Target, the albicidin resistance protein from Enterobacteriaceae (possibly one domain of it): MLIQVGELAKRAGLTVRTLHHYEQTGLLTPSARSEAGYRLYNLSAVQRLHMIKALAQAGLTLATIKDYLDRQTLSLPELLTQQIDMLNAQLRGCWQAARPTIGAARGAGERQ

Starting nanobody: QVQLQESGGGLVQAGGSLRLSCAASGRTSSIYQMGWFRKAPGKEREFVAAIFWDDGSTYYADSVKGRFAFSRDNAKNTVYLQMNSLKPEDTAVYYCVALVLPEGSTYFFAFEYYWGQGTQVTVSS

The predicted pose of the binder on its target:
Amino acid sequence: MLIQVGELAKRAGLTVRTLHHYEQTGLLTPSARSEAGYRLYNLSAVQRLHMIKALAQAGLTLATIKDYLDRQTLSLPELLTQQIDMLNAQLRGCWQAARPTIGAARGAGERQ
Amino acid sequence: QVQLQESGGGLVQAGGSLRLSCAASGRTSSIYQMGWFRKAPGKEREFVAAIFWDDGSTYYADSVKGRFAFSRDNAKNTVYLQMNSLKPEDTAVYYCVALVLPEGSTYFFAFEYYWGQGTQVTVSS
Repeated sequence: MLIQVGELAKRAGLTVRTLHHYEQTGLLTPSARSEAGYRLYNLSAVQRLHMIKALAQAGLTLATIKDYLDRQTLSLPELLTQQIDMLNAQLRGCWQAARPTIGAARGAGERQ
Repeated sequence: QVQLQESGGGLVQAGGSLRLSCAASGRTSSIYQMGWFRKAPGKEREFVAAIFWDDGSTYYADSVKGRFAFSRDNAKNTVYLQMNSLKPEDTAVYYCVALVLPEGSTYFFAFEYYWGQGTQVTVSS
């Protein structure tokens, strides 16, 4: 079963324009189109989008995220495990970056 | 929380037509879309068609486009699959499915699938 681009954007906290950009770059491709031409996404696409969001929040560029996701074969358990591991690492990074330190002014550079 | 009852299956000659019905009950206000899947012996379960609950827009598997039409009765919680120009490869158990999108976790998209019991469609050559 498939999710319309508007509902996917809403639940992901993204814009429809952002999802169009992801399609144009090959980062996230719609699974089908409705009779009216709307973009539709399957469960694998939704899971991929969740991973994209988690990795972007961890400070990875979209190009790096695409290379990582395209080069690996992931099962559903492996995908969920990697999402959990990346979210845990992001939570540690956010906690450290939120502390008042001199390094906080350079946080974006340190994450590269 | 959603119960589904299919009807309308049967035996038909190739080129013939059947109309499947699916009646939904329970917490039907939370349905995002209704769909049909089919299972033939020795094959994996295959998507057939779906209808979005709010605006009635539809989408189909390529194998049934132009032959099958999915519709909803606006006054009832019932959906219909009109199957025309039936072929022997359409022979399967057809399952009605409801997709529910509950209010859920910000980390994962939660999907609830509710399945009917299935109805047999047999197309003889």

The target site comprises the N-terminal stretch M1 to Q4, the helix residues E7, L8, R11, A12, L43, V46, L49 and H50, and the strand and loop residues R33 to A36, Y38 and L40. Numbering is sequential along each chain, with no antibody scheme.

All structures are computer models, and every verdict on binding is a prediction from the modeled interface. The starting nanobody, which cannot be placed reliably on the target, is the first lead. Every mutation is in the nanobody.

## Design 1

Problem: What does F to D at position 52, in CDR2, do?

Solution: Predicted binding is weaker. An aromatic ring becomes a small acid, but neither version has a reliable placement, so contacts cannot explain the result.

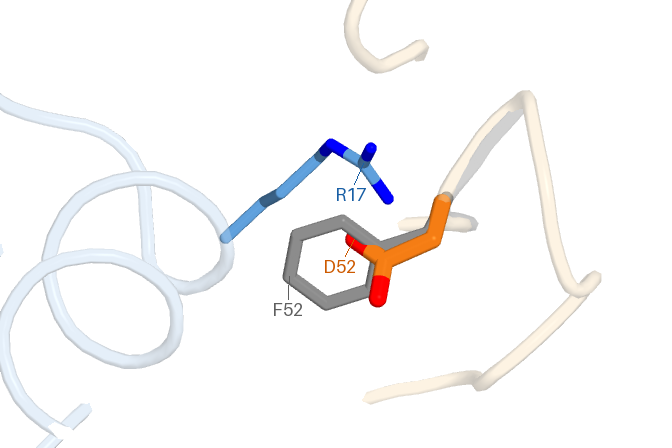
F to D at position 52 near target R17, with the old binder overlaid on the new pose (old side chain gray, new orange, target blue). Only one of the repeated predictions is pictured each time, with dashes for its possible hydrogen bonds; the description keeps to bonds found in a majority of the models.

## Design 2

Problem: How does F to L at position 108, in CDR3, fare?

Solution: It is inferior by the score. Leucine stays hydrophobic but lacks the flat ring, and the binding mode remains unresolved.

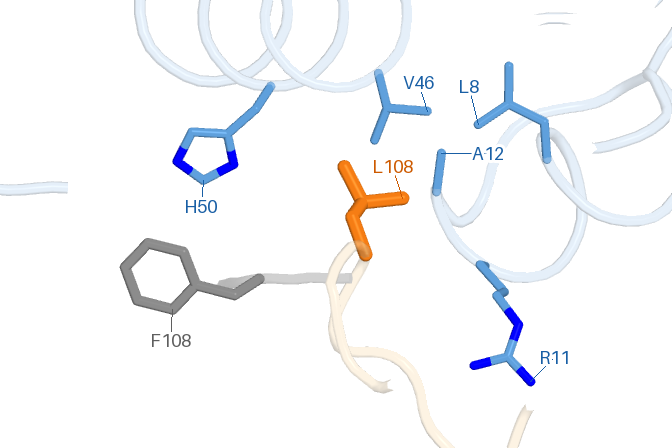
F to L at position 108, overlaid near target L8, R11, A12, V46 and H50.

## Design 3

Problem: What follows from Y to S at position 107 with F to A at position 108?

Solution: The pair is predicted to diminish binding. CDR3 loses two large rings, but the placement is still uncertain and neither mutation can be singled out.

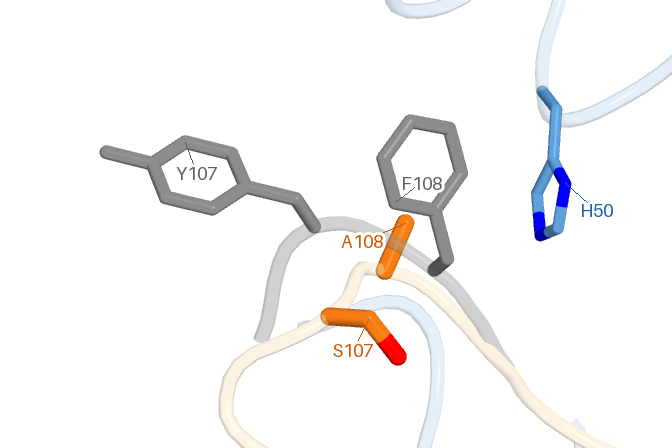
Y to S at position 107 and F to A at position 108, overlaid near target H50.

## Design 4

Problem: What about Y to N at position 32 with G to A at position 35, in CDR1?

Solution: This design is predicted to bind more weakly. One side chain shrinks and the other gains a methyl group, with no trustworthy contacts to show which matters.

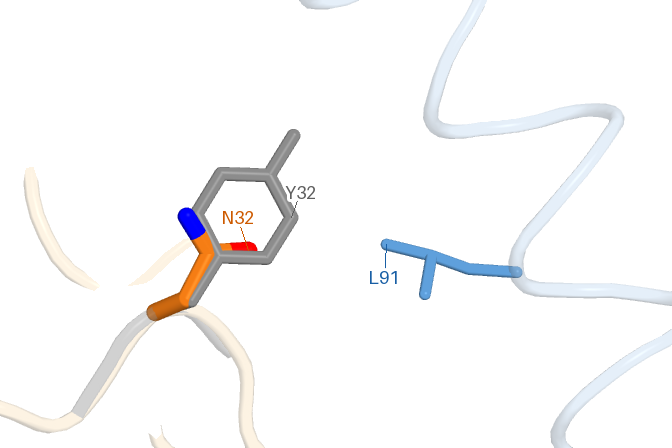
Y to N at position 32, overlaid near target L91.

## Design 5

Problem: How does Y to W at position 113, late in CDR3, compare?

Solution: It is expected to reduce affinity. The larger ring brings no settled pose, so the cause is unclear.

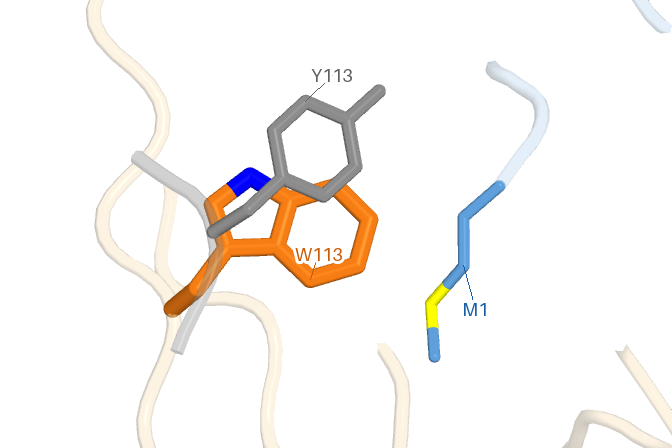
Y to W at position 113, near target M1.

## Design 6

Problem: What does A to P at position 98, at the base of CDR3, do?

Solution: Predicted binding is weaker. Proline restricts the backbone and removes its amide hydrogen, which might disturb the loop, though the models are too uncertain to tell.

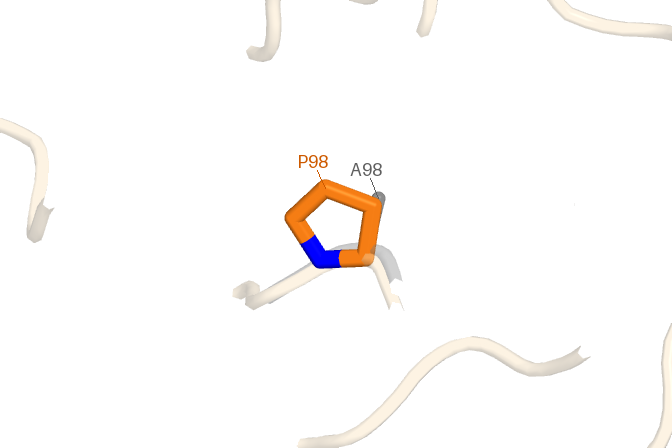
A to P at position 98, overlaid, with no target residue close enough to draw.

## Design 7

Problem: How does L to I at position 101, in CDR3, fare?

Solution: It is inferior by the score, for no visible reason. Only the side chain's branching changes, and the placement stays uncertain. The starting nanobody remains the current lead.

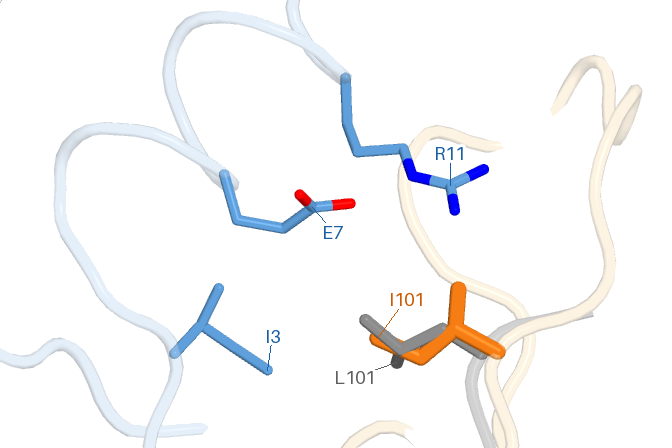
L to I at position 101, near target I3, E7 and R11.

## Design 8

Problem: What follows from L to R at position 99 with Y to F at position 107, both in CDR3?

Solution: Together they are predicted to boost binding, and a credible pose appears. R99 lies against target M1 and hydrogen-bonds to the backbone of M1 and L2, while the backbone of F107 hydrogen-bonds to target H50. This comparison cannot divide the credit. Both mutations enter the current lead.

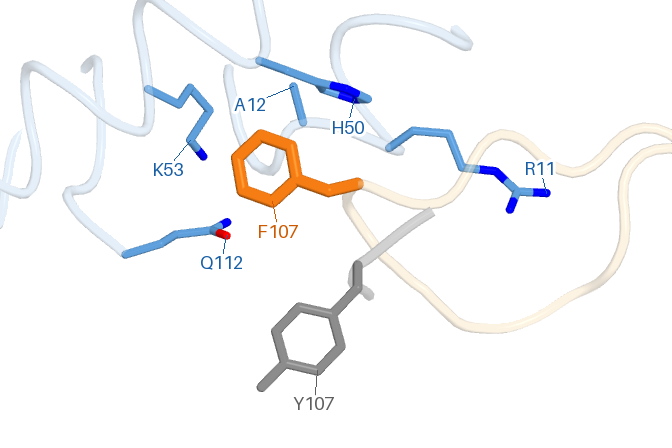
Y to F at position 107, overlaid near target R11, A12, H50, K53 and Q112.

## Design 9

Problem: What happens with F to Y at position 107, keeping R99?

Solution: The reversal is predicted to diminish binding. The reliable pose disappears, along with the bond to target H50, so R99 alone does not sustain it. Tyrosine adds only a hydroxyl, suggesting that this spot prefers a nonpolar ring. F107 stays.

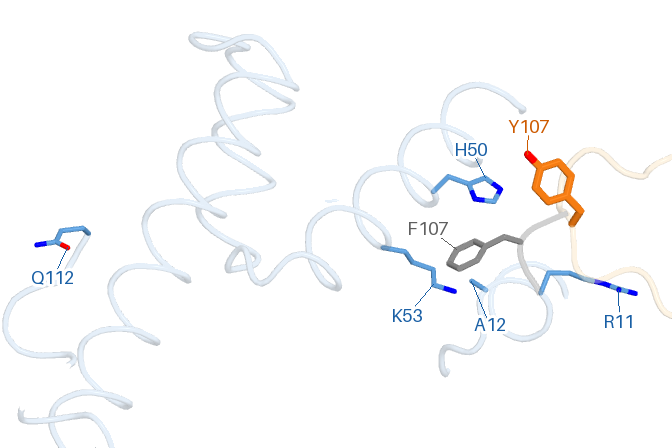
F to Y at position 107, near target R11, A12, H50, K53 and Q112.

## Design 10

Problem: What about F to D at position 52 with D to N at position 54, in CDR2?

Solution: Predicted binding is much weaker. In the current lead, F52 rests against target Q4 and L40, while D54 only grazes Q4. The variant has no dependable placement. Replacing a ring with a charge beside L40 is a plausible cause, consistent with design 1, but the effect of N54 is not separated.

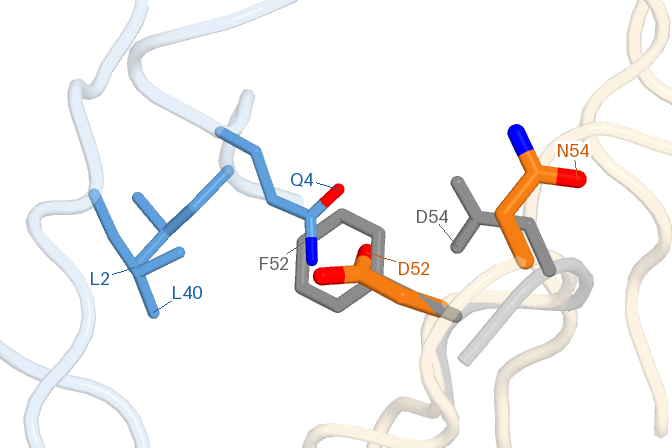
F to D at position 52 and D to N at position 54, overlaid on the earlier pose near target L2, Q4 and L40.

## Design 11

Problem: What does Y to F at position 32, in CDR1, do?

Solution: It is expected to reduce affinity sharply. Y32 lies against target E7 and hydrogen-bonds to the backbone of Q4. Phenylalanine keeps the ring but lacks the hydroxyl, and the pose becomes unreliable, suggesting that this bond is an anchor.

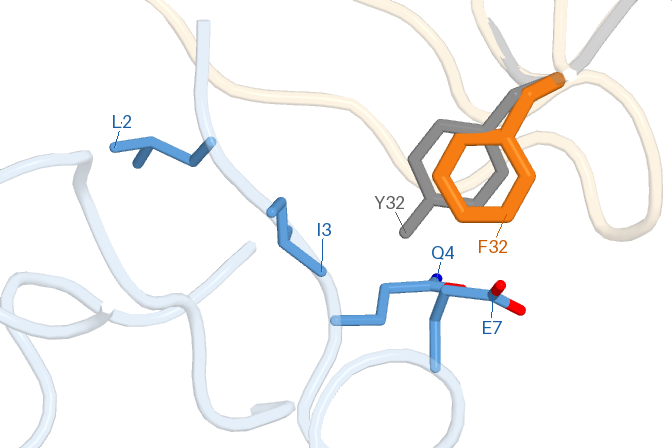
Y to F at position 32, overlaid on the earlier pose near target L2, I3, Q4 and E7.

## Design 12

Problem: How does D to S at position 55, in CDR2, compare?

Solution: It is far inferior by the score. D55 hydrogen-bonds to target Q4, whereas with serine the nanobody cannot be placed with confidence. The shorter, neutral side chain is probably a poor substitute for the carboxylate as a partner for Q4.

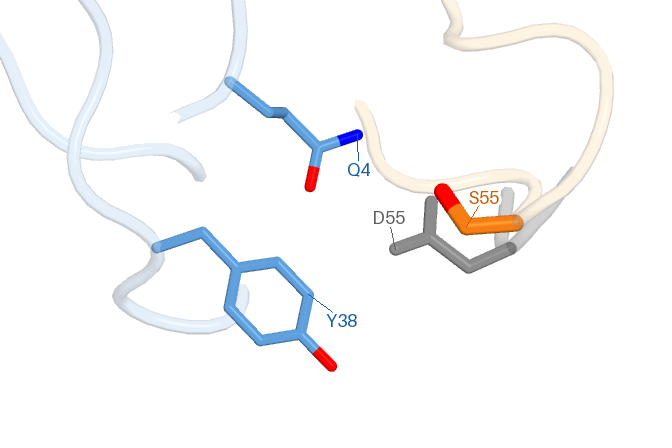
D to S at position 55, near target Q4 and Y38.

## Design 13

Problem: What follows from R to M at position 99, in CDR3?

Solution: This design is predicted to bind more tightly. M99 gives up arginine's hydrogen bonds to the target backbone but still touches M1. Elsewhere, F107 gains contact with target A12 and L49, and Y113 with M1. A flexible, uncharged chain may suit the greasy N-terminus and let CDR3 settle closer. M99 joins the current lead.

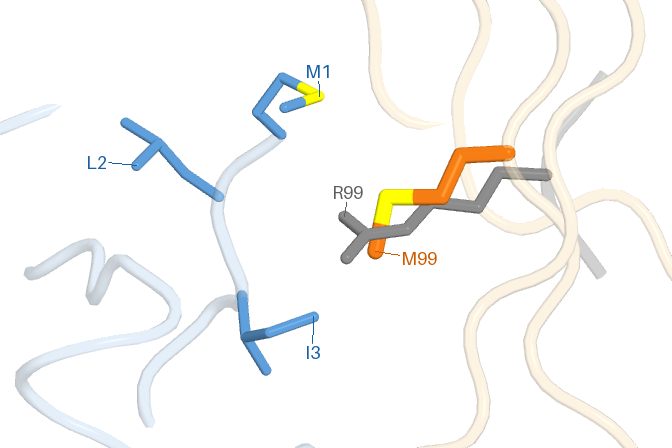
R to M at position 99, near target M1, L2 and I3.

## Design 14

Problem: What does Y to D at position 113, in CDR3, do?

Solution: It is predicted to diminish binding. Y113 rests on target M1, but aspartate makes no lasting target contact, and F107 also loses touch with L49. A short acid probably cannot cover methionine as the ring does. Size alone seems insufficient, since tryptophan also fares worse in the starting background.

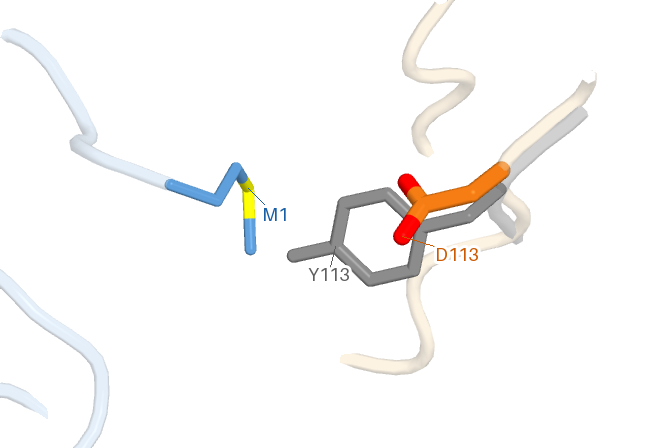
Y to D at position 113, near target M1.

## Design 15

Problem: How does Y to R at position 59, in CDR2, fare?

Solution: Predicted binding is far weaker. Y59 lies against target L2 and L40 and hydrogen-bonds to the backbone of M1 and L2. With arginine, no convincing pose remains. A flexible, charged chain probably cannot replace a ring that covers leucines while positioning a hydroxyl.

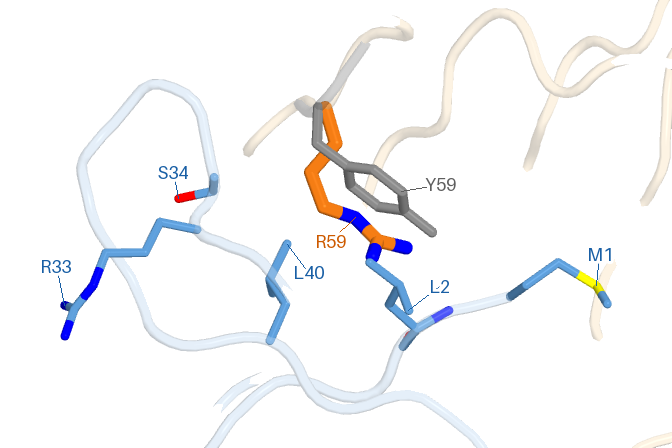
Y to R at position 59, overlaid on the earlier pose near target M1, L2, R33, S34 and L40.

## Design 16

Problem: What about S to D at position 57, in CDR2?

Solution: It is expected to enhance affinity. S57 hydrogen-bonds to target Q4. D57 instead bonds to target S34 and the backbone of A36, and nestles against A36, while Y32 gains a further bond to Q4. The carboxylate, a good hydrogen-bond acceptor, appears to secure this part of the target without leaving Q4 unpartnered. D57 is kept.

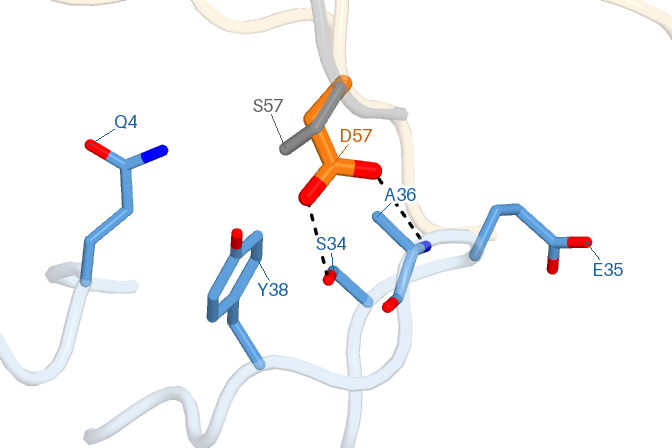
S to D at position 57, near target Q4, S34, E35, A36 and Y38.

## What the predictions favor

Design 16 is the best overall: QVQLQESGGGLVQAGGSLRLSCAASGRTSSIYQMGWFRKAPGKEREFVAAIFWDDGDTYYADSVKGRFAFSRDNAKNTVYLQMNSLKPEDTAVYYCVAMVLPEGSTFFFAFEYYWGQGTQVTVSS

It differs from the start by S to D at position 57, L to M at position 99 and Y to F at position 107. It is far superior to the start by the score, with a moderately confident modeled interface.

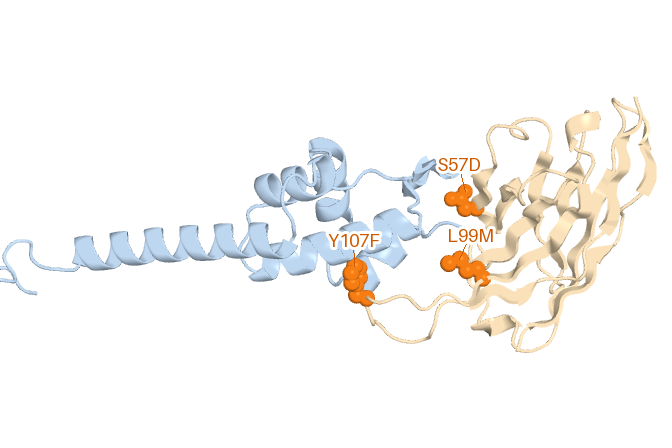
The final complex, with the target pale blue, the binder pale orange and the changed side chains as orange spheres.

The predictions favor nonpolar cover for the target's N-terminus. Binder M99 and Y113 meet target M1, alongside Q33, F37 and V97, while M99 and F111 touch I3. Binder F52 and Y59 cover target L40, and Y59 also lies against L2.

They also favor well-placed polar groups in CDR1 and CDR2: tyrosines at 32 and 59 for the target's N-terminal backbone, aspartate at 55 for Q4, and aspartate at 57 for S34 and A36.

On the target's helices, the model places hydrophobic CDR3 side chains. F107 meets A12, L49 and H50, F108 meets H50, F109 meets L8, R11 and V46, and L101 meets E7 and R11. Of these, F107 has the clearest support, and F109 is untested.

The predictions argue against charges in place of the rings at 52, 59 and 113, and against serine at 55. Hydroxyls need judging site by site: avoid removing the one at 32, and avoid adding one at 107.